Mutations in a nanobody designed against Hfq

The target was the RNA-binding protein Hfq from Verminephrobacter eiseniae: MSNKGQLLQEPFLNTLRREHVPVSIYLVNGIKLQGQIESFDQYVVLLRNTVTQMVFKHAISTIVPGRAVHFSTAEPADANSNNG

The starting nanobody, numbered sequentially along its chain: QVQLVESGGALVQPGGSLRLSCAASGFTFSNVFMRWYRQAPGKEREWVAGIDPSGSTTSYEDSVKGRFTISRDDARNTVYLQMNSLKPEDTAVYYCAAADLRLGRGGVVDLYWGQGTQVTVSS

Folding the sequences together gives this model.
Amino acid sequence: MSNKGQLLQEPFLNTLRREHVPVSIYLVNGIKLQGQIESFDQYVVLLRNTVTQMVFKHAISTIVPGRAVHFSTAEPADANSNNG
Amino acid sequence: QVQLVESGGALVQPGGSLRLSCAASGFTFSNVFMRWYRQAPGKEREWVAGIDPSGSTTSYEDSVKGRFTISRDDARNTVYLQMNSLKPEDTAVYYCAAADLRLGRGGVVDLYWGQGTQVTVSS
């Protein structure tokens, strides 16, 4: 299953953007992009490195933070202590 | 070669209206996806609105829906942002951005930026 649902979760993307976390974005075609998330919306992620790249969310396989980050939404399934 | 020039930024009162323009050159405008972004002091640049090459699909950030309208005039190679019911929190430098989707590959395309135009909503 694709990462689209998780990648649309705003707390995850917002944390990466706010914290200026270096990220790797892996595309479904196997390409790896690196930079910092400058902005995002429901359709795209703007990745900044030496240039700004507009990356369509449908083309993203996964986004990997370059360092540990804390965000509660990444744990709704992990925070499923409510339903086990 | 590629040039985007925003205009129309001004000081306006809360509740007022303003129309921003972005003139594009160096593109085949019929292939161009146009977007507006804004950056308030001390904040990161955020998406505001977008319009596809045909002009038939528009999209907006939730906080501006119903107040802002993006449109395009292909004969003038220009995109507009009509801003109504302006609020102090709309104060920002507004940037237009353009991507020629025919130059992109694999869902990634370089984005070109204009210089920005200042919008200030204040009494």

Every structure and outcome here came from computed predictions of the interface, and no affinity was measured.

1. The first step changed the binder's leucine 111 to histidine. This CDR3 leucine lay against Hfq's Leu46 and Thr52 and shared a backbone hydrogen bond with Thr52. The model suggested that the mutation left affinity lower than before. No reliable pose emerged, perhaps because a flat, polar ring fitted poorly where a branched hydrocarbon had been. The starting sequence remained the working design.

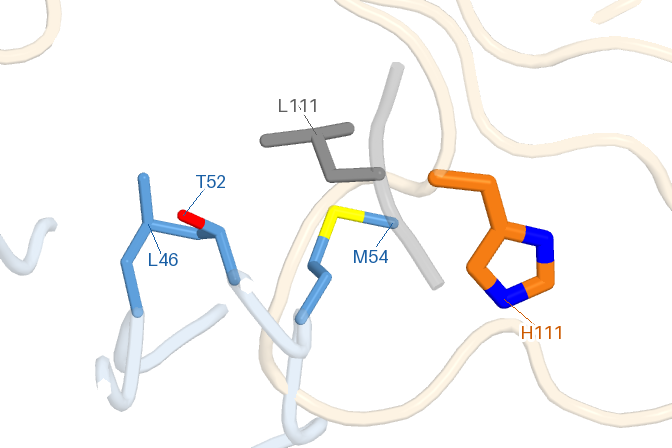
Leucine 111 to histidine is overlaid on the earlier pose, with the old side chain gray, the new one orange, and Hfq's Leu46, Thr52 and Met54 blue. Dashes in these pictures mark polar contacts in a single prediction; the text counts only contacts that most of the models share.

2. The binder was altered from aspartate 110 to threonine, at a CDR3 position that only grazed Hfq's Val51, Thr52 and Gln53. Its predicted grip tightened greatly, and this became the working design. Thr110 itself just brushed Val51 and Thr52, but the binder's Phe33 and Leu111 gained contact with Hfq's Met54, while its Arg45 lost a salt bridge to Hfq's Glu38. Threonine favors extended backbones, so it may have steadied the stretch of CDR3 that paired with the target's strand.

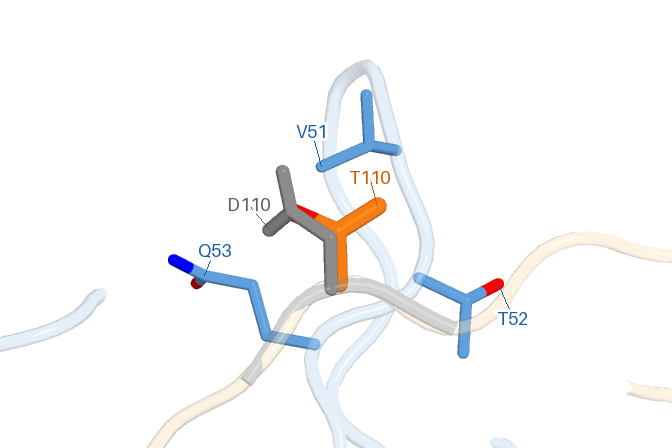
Aspartate 110 to threonine is shown beside Hfq's Val51, Thr52 and Gln53.

3. Next came threonine 110 to proline, replacing the residue that skimmed Hfq's Val51 and Thr52. The binder bearing proline was predicted to stick far worse than the working design. Pro110 only grazed Thr52, and the binder's Glu44, Arg45 and Val109 lost contacts with Hfq's Arg17, Ser39 and Met54, respectively. Proline's constrained backbone probably distorted the paired strand and shifted the whole nanobody.

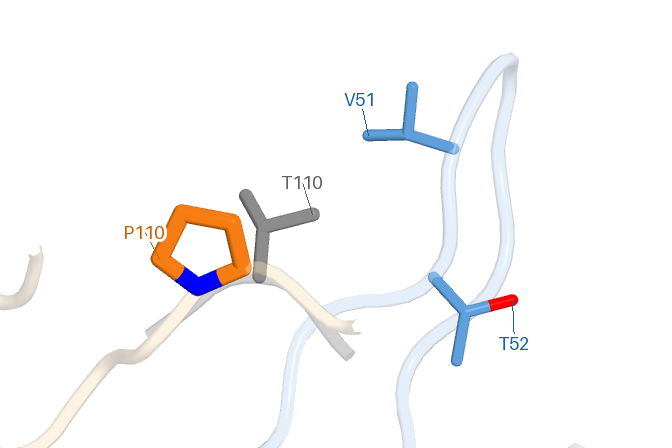
Threonine 110 to proline appears with Hfq's Val51 and Thr52.

4. This variant took the binder's leucine 111 to methionine. The leucine by then touched Hfq's Leu46, Thr52 and Met54. Computed affinity decreased sharply relative to the working design, and the complex could not be modelled with confidence. Methionine is also hydrophobic but is unbranched and more flexible, which suggested that greasiness alone was not enough here.

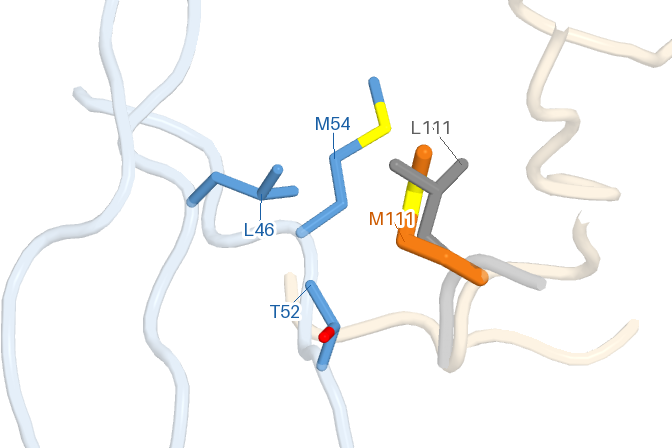
Leucine 111 to methionine is drawn with Hfq's Leu46, Thr52 and Met54.

5. The mutation of glycine 104 to glutamate involved a CDR3 residue with no consistent target contact. The model suggested that it left affinity higher than before, and it joined Thr110 in the working design. Glu104 only brushed Hfq's Phe56, while the binder's Leu101 stopped resting on that ring. These contacts did not explain the gain.

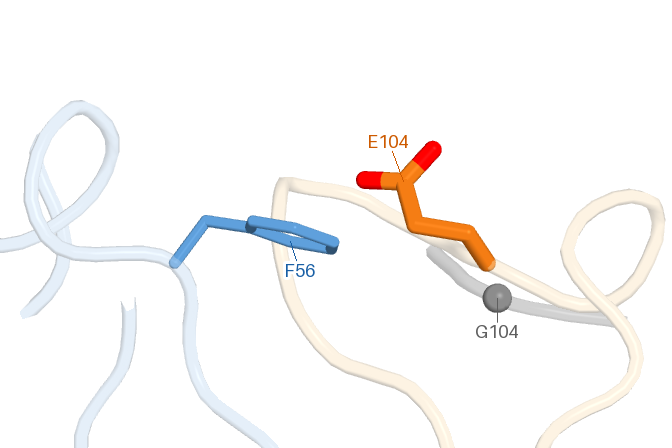
Glycine 104 to glutamate is shown near Hfq's Phe56.

6. The binder was changed from valine 109 to aspartate. This CDR3 valine held Hfq's Met54 through both side-chain packing and a backbone hydrogen bond. The modelled grip loosened greatly, and no dependable pose remained. A likely reason was the cost of pulling a carboxylate out of water and setting it against a nonpolar methionine. Aspartate is also a poor strand former.

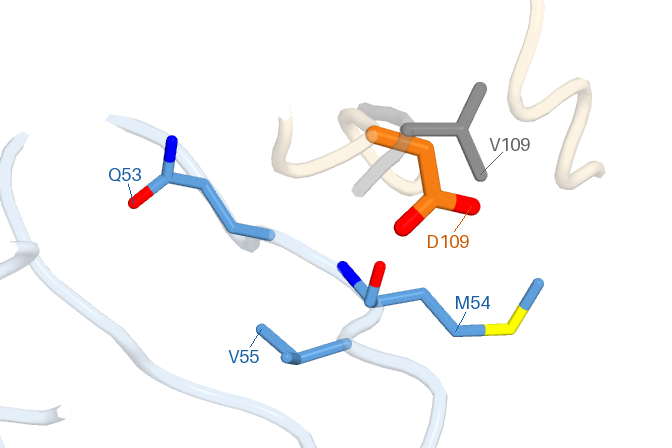
Valine 109 to aspartate is overlaid on the earlier pose beside Hfq's Gln53, Met54 and Val55.

7. The same contact with Hfq's Met54 was involved in changing valine 109 to serine. The binder bearing serine was expected to stick worse than the working design. Ser109 kept the backbone bond but lost the packing. Elsewhere, the binder's Ser59 met Hfq's Tyr43, and its Trp113 stopped leaning on Hfq's Thr52. Together with the aspartate result, this implied that the position needed a nonpolar side chain as well as backbone pairing.

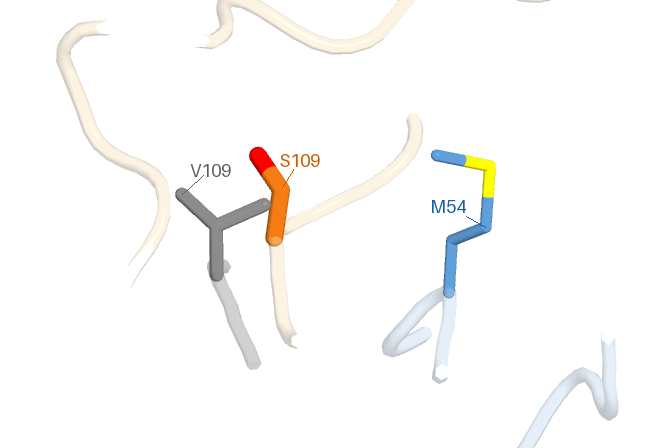
Valine 109 to serine appears next to Hfq's Met54.

8. This variant changed glycine 107 to phenylalanine in CDR3, where the glycine made a backbone hydrogen bond with Hfq's Phe56. Predicted affinity fell far below that of the working design. Yet the bond survived, the ring reached Hfq's Val28, Asn29 and Ala59, and the binder's Gly106 gained a backbone hydrogen bond to Asn29. The added contacts may have come at the price of straining a loop shape that suited glycine.

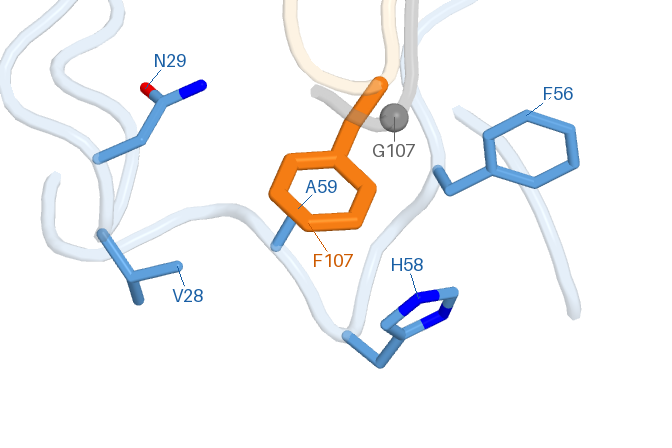
Glycine 107 to phenylalanine is shown among Hfq's Val28, Asn29, Phe56, His58 and Ala59.

9. Changing the binder's leucine 111 to valine shortened the side chain lying on Hfq's Leu46, Thr52 and Met54. The model suggested that this left affinity much lower than before. Val111 kept the backbone bond and touched Thr52 and Met54 but no longer packed against Leu46, and the binder's Val109 lost its packing with Met54. Valine was apparently too short to span the patch.

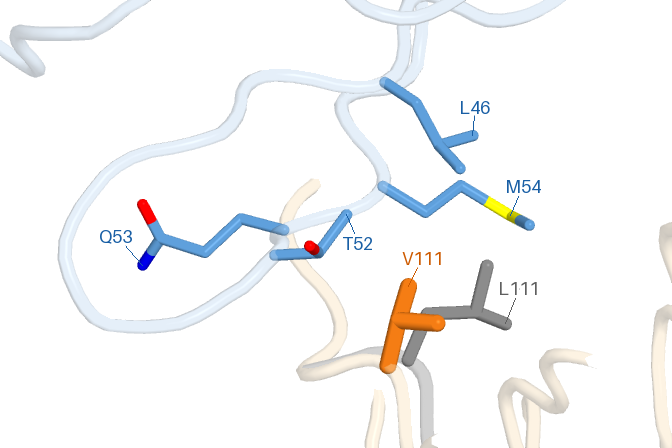
Leucine 111 to valine is drawn with Hfq's Leu46, Thr52, Gln53 and Met54.

10. The binder was altered from glycine 107 to methionine, at its backbone link to Hfq's Phe56. Its computed grip became much looser. Met107 preserved the link and touched Hfq's Leu27, Val28, Asn29 and Ala59. As with phenylalanine, extra contact brought no benefit, again pointing to the loss of glycine as the likely cost.

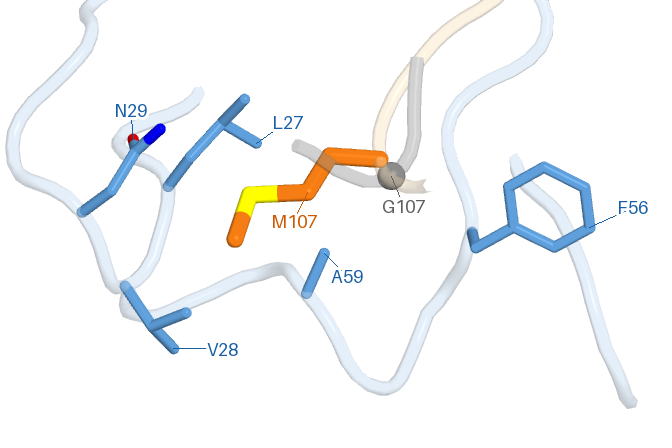
Glycine 107 to methionine appears among Hfq's Leu27, Val28, Asn29, Phe56 and Ala59.

11. The neighboring CDR3 residue went from glycine 106 to arginine. The glycine had only light contact with Hfq's Leu27, Asn29 and Ala59. The binder bearing arginine was predicted to stick far worse than the working design. Arg106 did settle against Asn29, but that probably could not repay the loss of a small, flexible residue at this point in the loop.

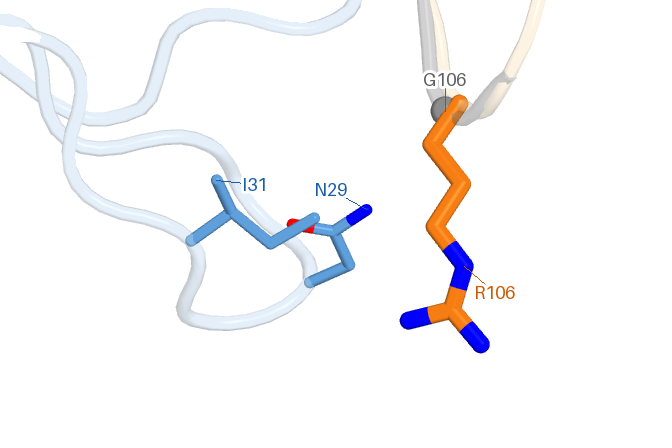
Glycine 106 to arginine is shown beside Hfq's Asn29 and Ile31.

12. The mutation of leucine 111 to histidine came up again, now in a binder carrying Thr110 and Glu104, where the leucine touched Hfq's Leu46, Thr52 and Met54. Modelled affinity decreased steeply relative to the working design. Once more there was no trustworthy pose, so the retained mutations did not appear to make this largely nonpolar patch any more welcoming to histidine.

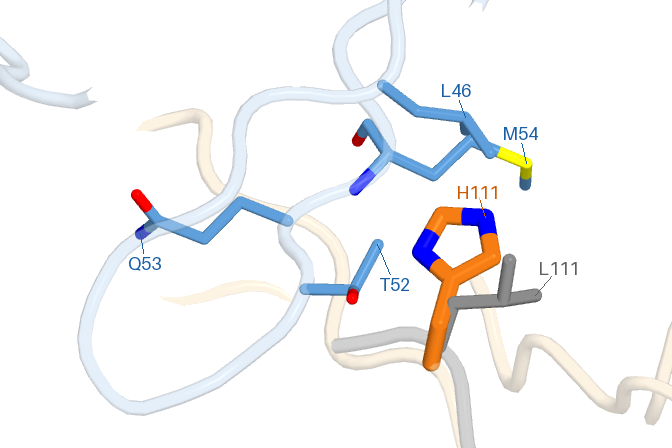
Leucine 111 to histidine is overlaid on the earlier pose with Hfq's Leu46, Thr52, Gln53 and Met54.

13. This step changed the binder's glycine 107 to isoleucine, at the residue paired with the backbone of Hfq's Phe56. The model suggested that affinity ended up far lower than before, and it could not place the binder reliably. Isoleucine branches close to the backbone and may have excluded a conformation that glycine adopted easily.

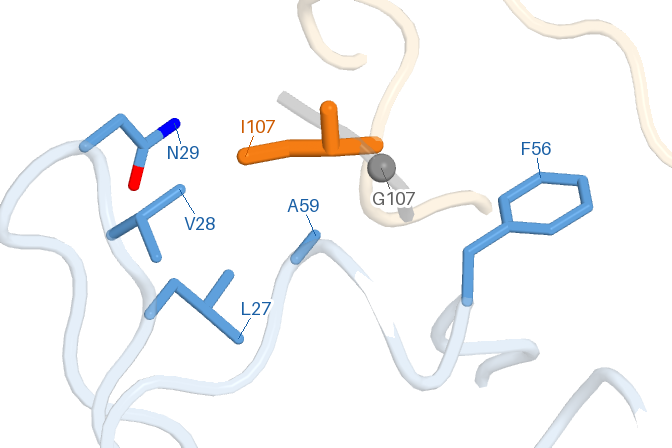
Glycine 107 to isoleucine is drawn with Hfq's Leu27, Val28, Asn29, Phe56 and Ala59.

14. The binder was changed from glycine 106 to isoleucine, where it had skimmed Hfq's Leu27, Asn29 and Ala59. Its predicted grip weakened greatly, with no convincing pose to inspect. Since a charged and a hydrophobic replacement had both fared badly, bulk or lost backbone freedom seemed a likelier cause than polarity.

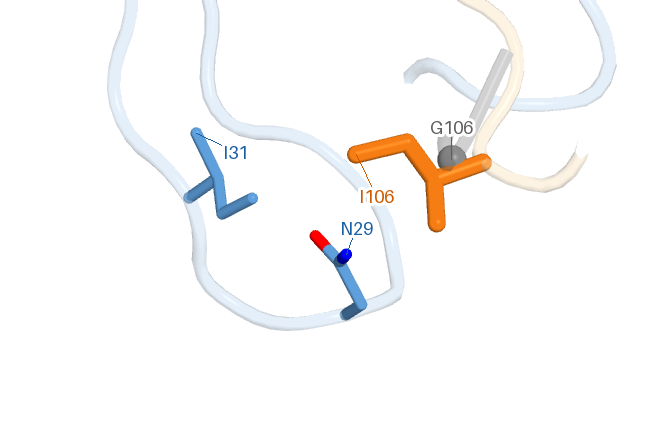
Glycine 106 to isoleucine appears near Hfq's Asn29 and Ile31.

15. The mutation of glycine 107 to valine put a small branched side chain at the binder's backbone bond to Hfq's Phe56. The binder bearing it was expected to stick much worse than the working design, and its pose was uncertain. Even this smaller replacement was rejected, supporting the inference that the loop needed glycine there.

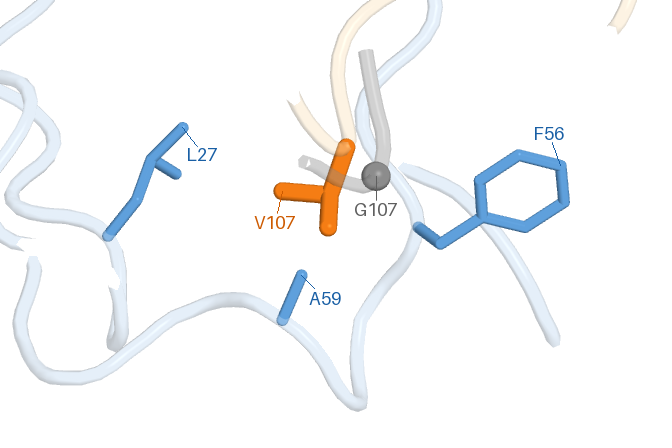
Glycine 107 to valine is shown with Hfq's Leu27, Phe56 and Ala59.

16. This variant took valine 108 to tyrosine in CDR3, where the valine sat against Hfq's strand residues Leu33, Gln53 and Val55. Computed affinity roughly matched that of the working design, so valine stayed. Tyr108 kept those contacts and added Hfq's Leu27 and Ile31. The binder's Glu44 also gained a salt bridge to Hfq's Arg17, and its Gly106 a backbone hydrogen bond to Hfq's Asn29. The patch seemed roomy enough for a ring, although valine may already have supplied the useful packing.

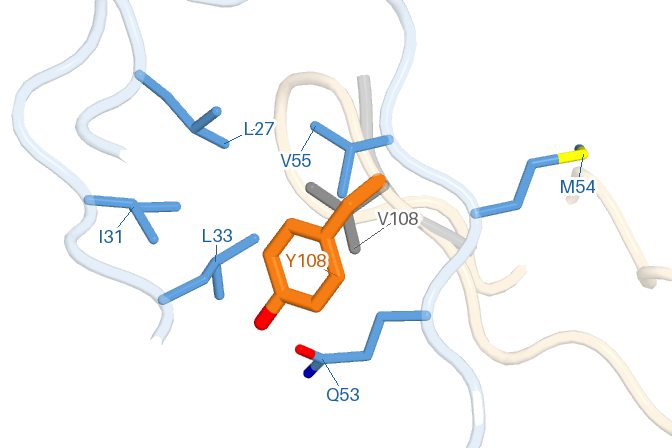
Valine 108 to tyrosine appears among Hfq's Leu27, Ile31, Leu33, Gln53, Met54 and Val55.

17. Changing the binder's leucine 111 to phenylalanine placed an aromatic ring at the contact with Hfq's Leu46, Thr52 and Met54. The model suggested that this left affinity far lower than before. Phe111 retained those partners and the backbone bond, so the contacts did not explain the drop. Alongside histidine, methionine and valine, it suggested a preference for leucine's particular shape.

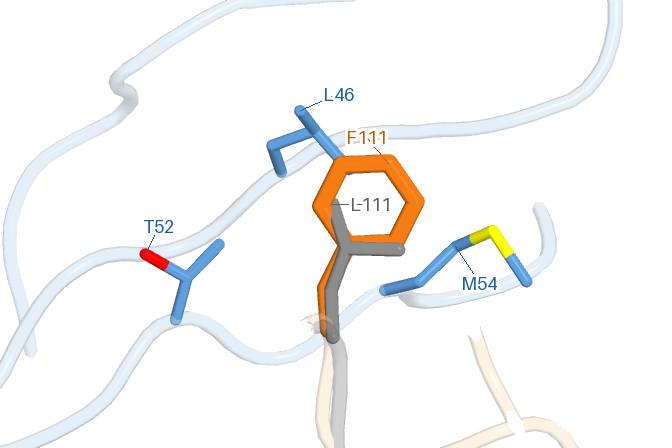
Leucine 111 to phenylalanine is drawn against Hfq's Leu46, Thr52 and Met54.

18. The binder was altered from leucine 101 to arginine, at a CDR3 position that by then only grazed Hfq's Met54. Its predicted grip tightened, and the mutation entered the working design. Arg101 made no persistent target contact, and the binder's Trp113 lost its packing against Hfq's Thr52. The contacts gave no reason for the gain, though a residue facing water may have been better off polar.

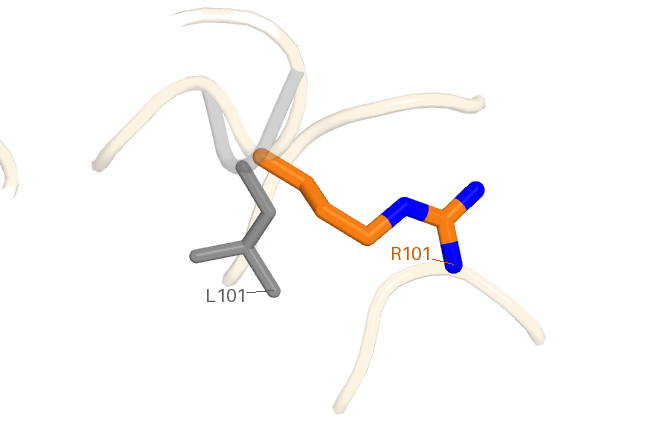
Leucine 101 to arginine is shown with the old binder overlaid on the new pose and no Hfq residue near enough to draw.

19. This variant changed arginine 35 to lysine in CDR1, where the arginine formed a salt bridge with Hfq's Asp41. Predicted affinity decreased greatly relative to the working design. Lys35 kept the bridge and touched Hfq's Met54, but the binder's Val108 and Leu111 lost their packing against Hfq's Leu27 and Met54, respectively. Charge alone seemed insufficient, and arginine's broad, flat tip may have held the partners in better alignment.

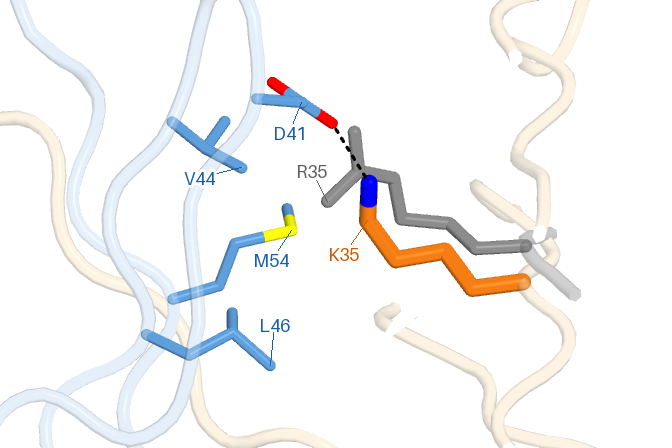
Arginine 35 to lysine appears with Hfq's Asp41, Val44, Leu46 and Met54.

The best design combined aspartate 110 to threonine, glycine 104 to glutamate and leucine 101 to arginine, and was predicted to bind far better than the start, with a confidently modelled interface: QVQLVESGGALVQPGGSLRLSCAASGFTFSNVFMRWYRQAPGKEREWVAGIDPSGSTTSYEDSVKGRFTISRDDARNTVYLQMNSLKPEDTAVYYCAAADRRLERGGVVTLYWGQGTQVTVSS

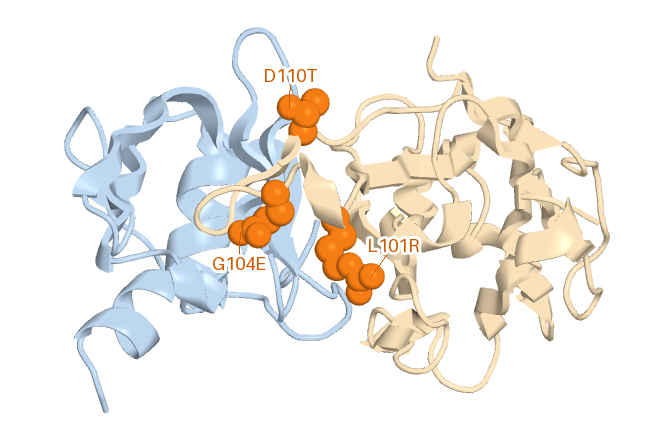
The whole final complex is shown with Hfq pale blue, the binder pale orange and the side chains that differ from the start as orange spheres.

The predictions favored a CDR3 that ran alongside Hfq's strand, with the binder's Gly107, Val109 and Leu111 bonding backbone to backbone with the target's Phe56, Met54 and Thr52. Nonpolar side chains completed that pairing: valine at 109 against Met54, and specifically leucine at 111 across Leu46, Thr52 and Met54. Binder position 108 accepted either valine or tyrosine. The gains came at positions with little direct contact, from a strand-friendly threonine at 110 and charged residues at 101 and 104.

Around this core, the predictions preferred arginine to lysine at binder position 35, opposite Hfq's Asp41. The binder's Phe33 covered Hfq's Met54 and Phe56, its Tyr37 and Trp113 met Hfq's Leu46, and its Trp47 lay against Asp41, although these aromatic residues were never varied. The changes to avoid, as modelled, were side chains in place of the binder's glycines 106 and 107, polar residues at 109, proline at 110 and every tested substitute for Leu111, even when a replacement touched more of the target.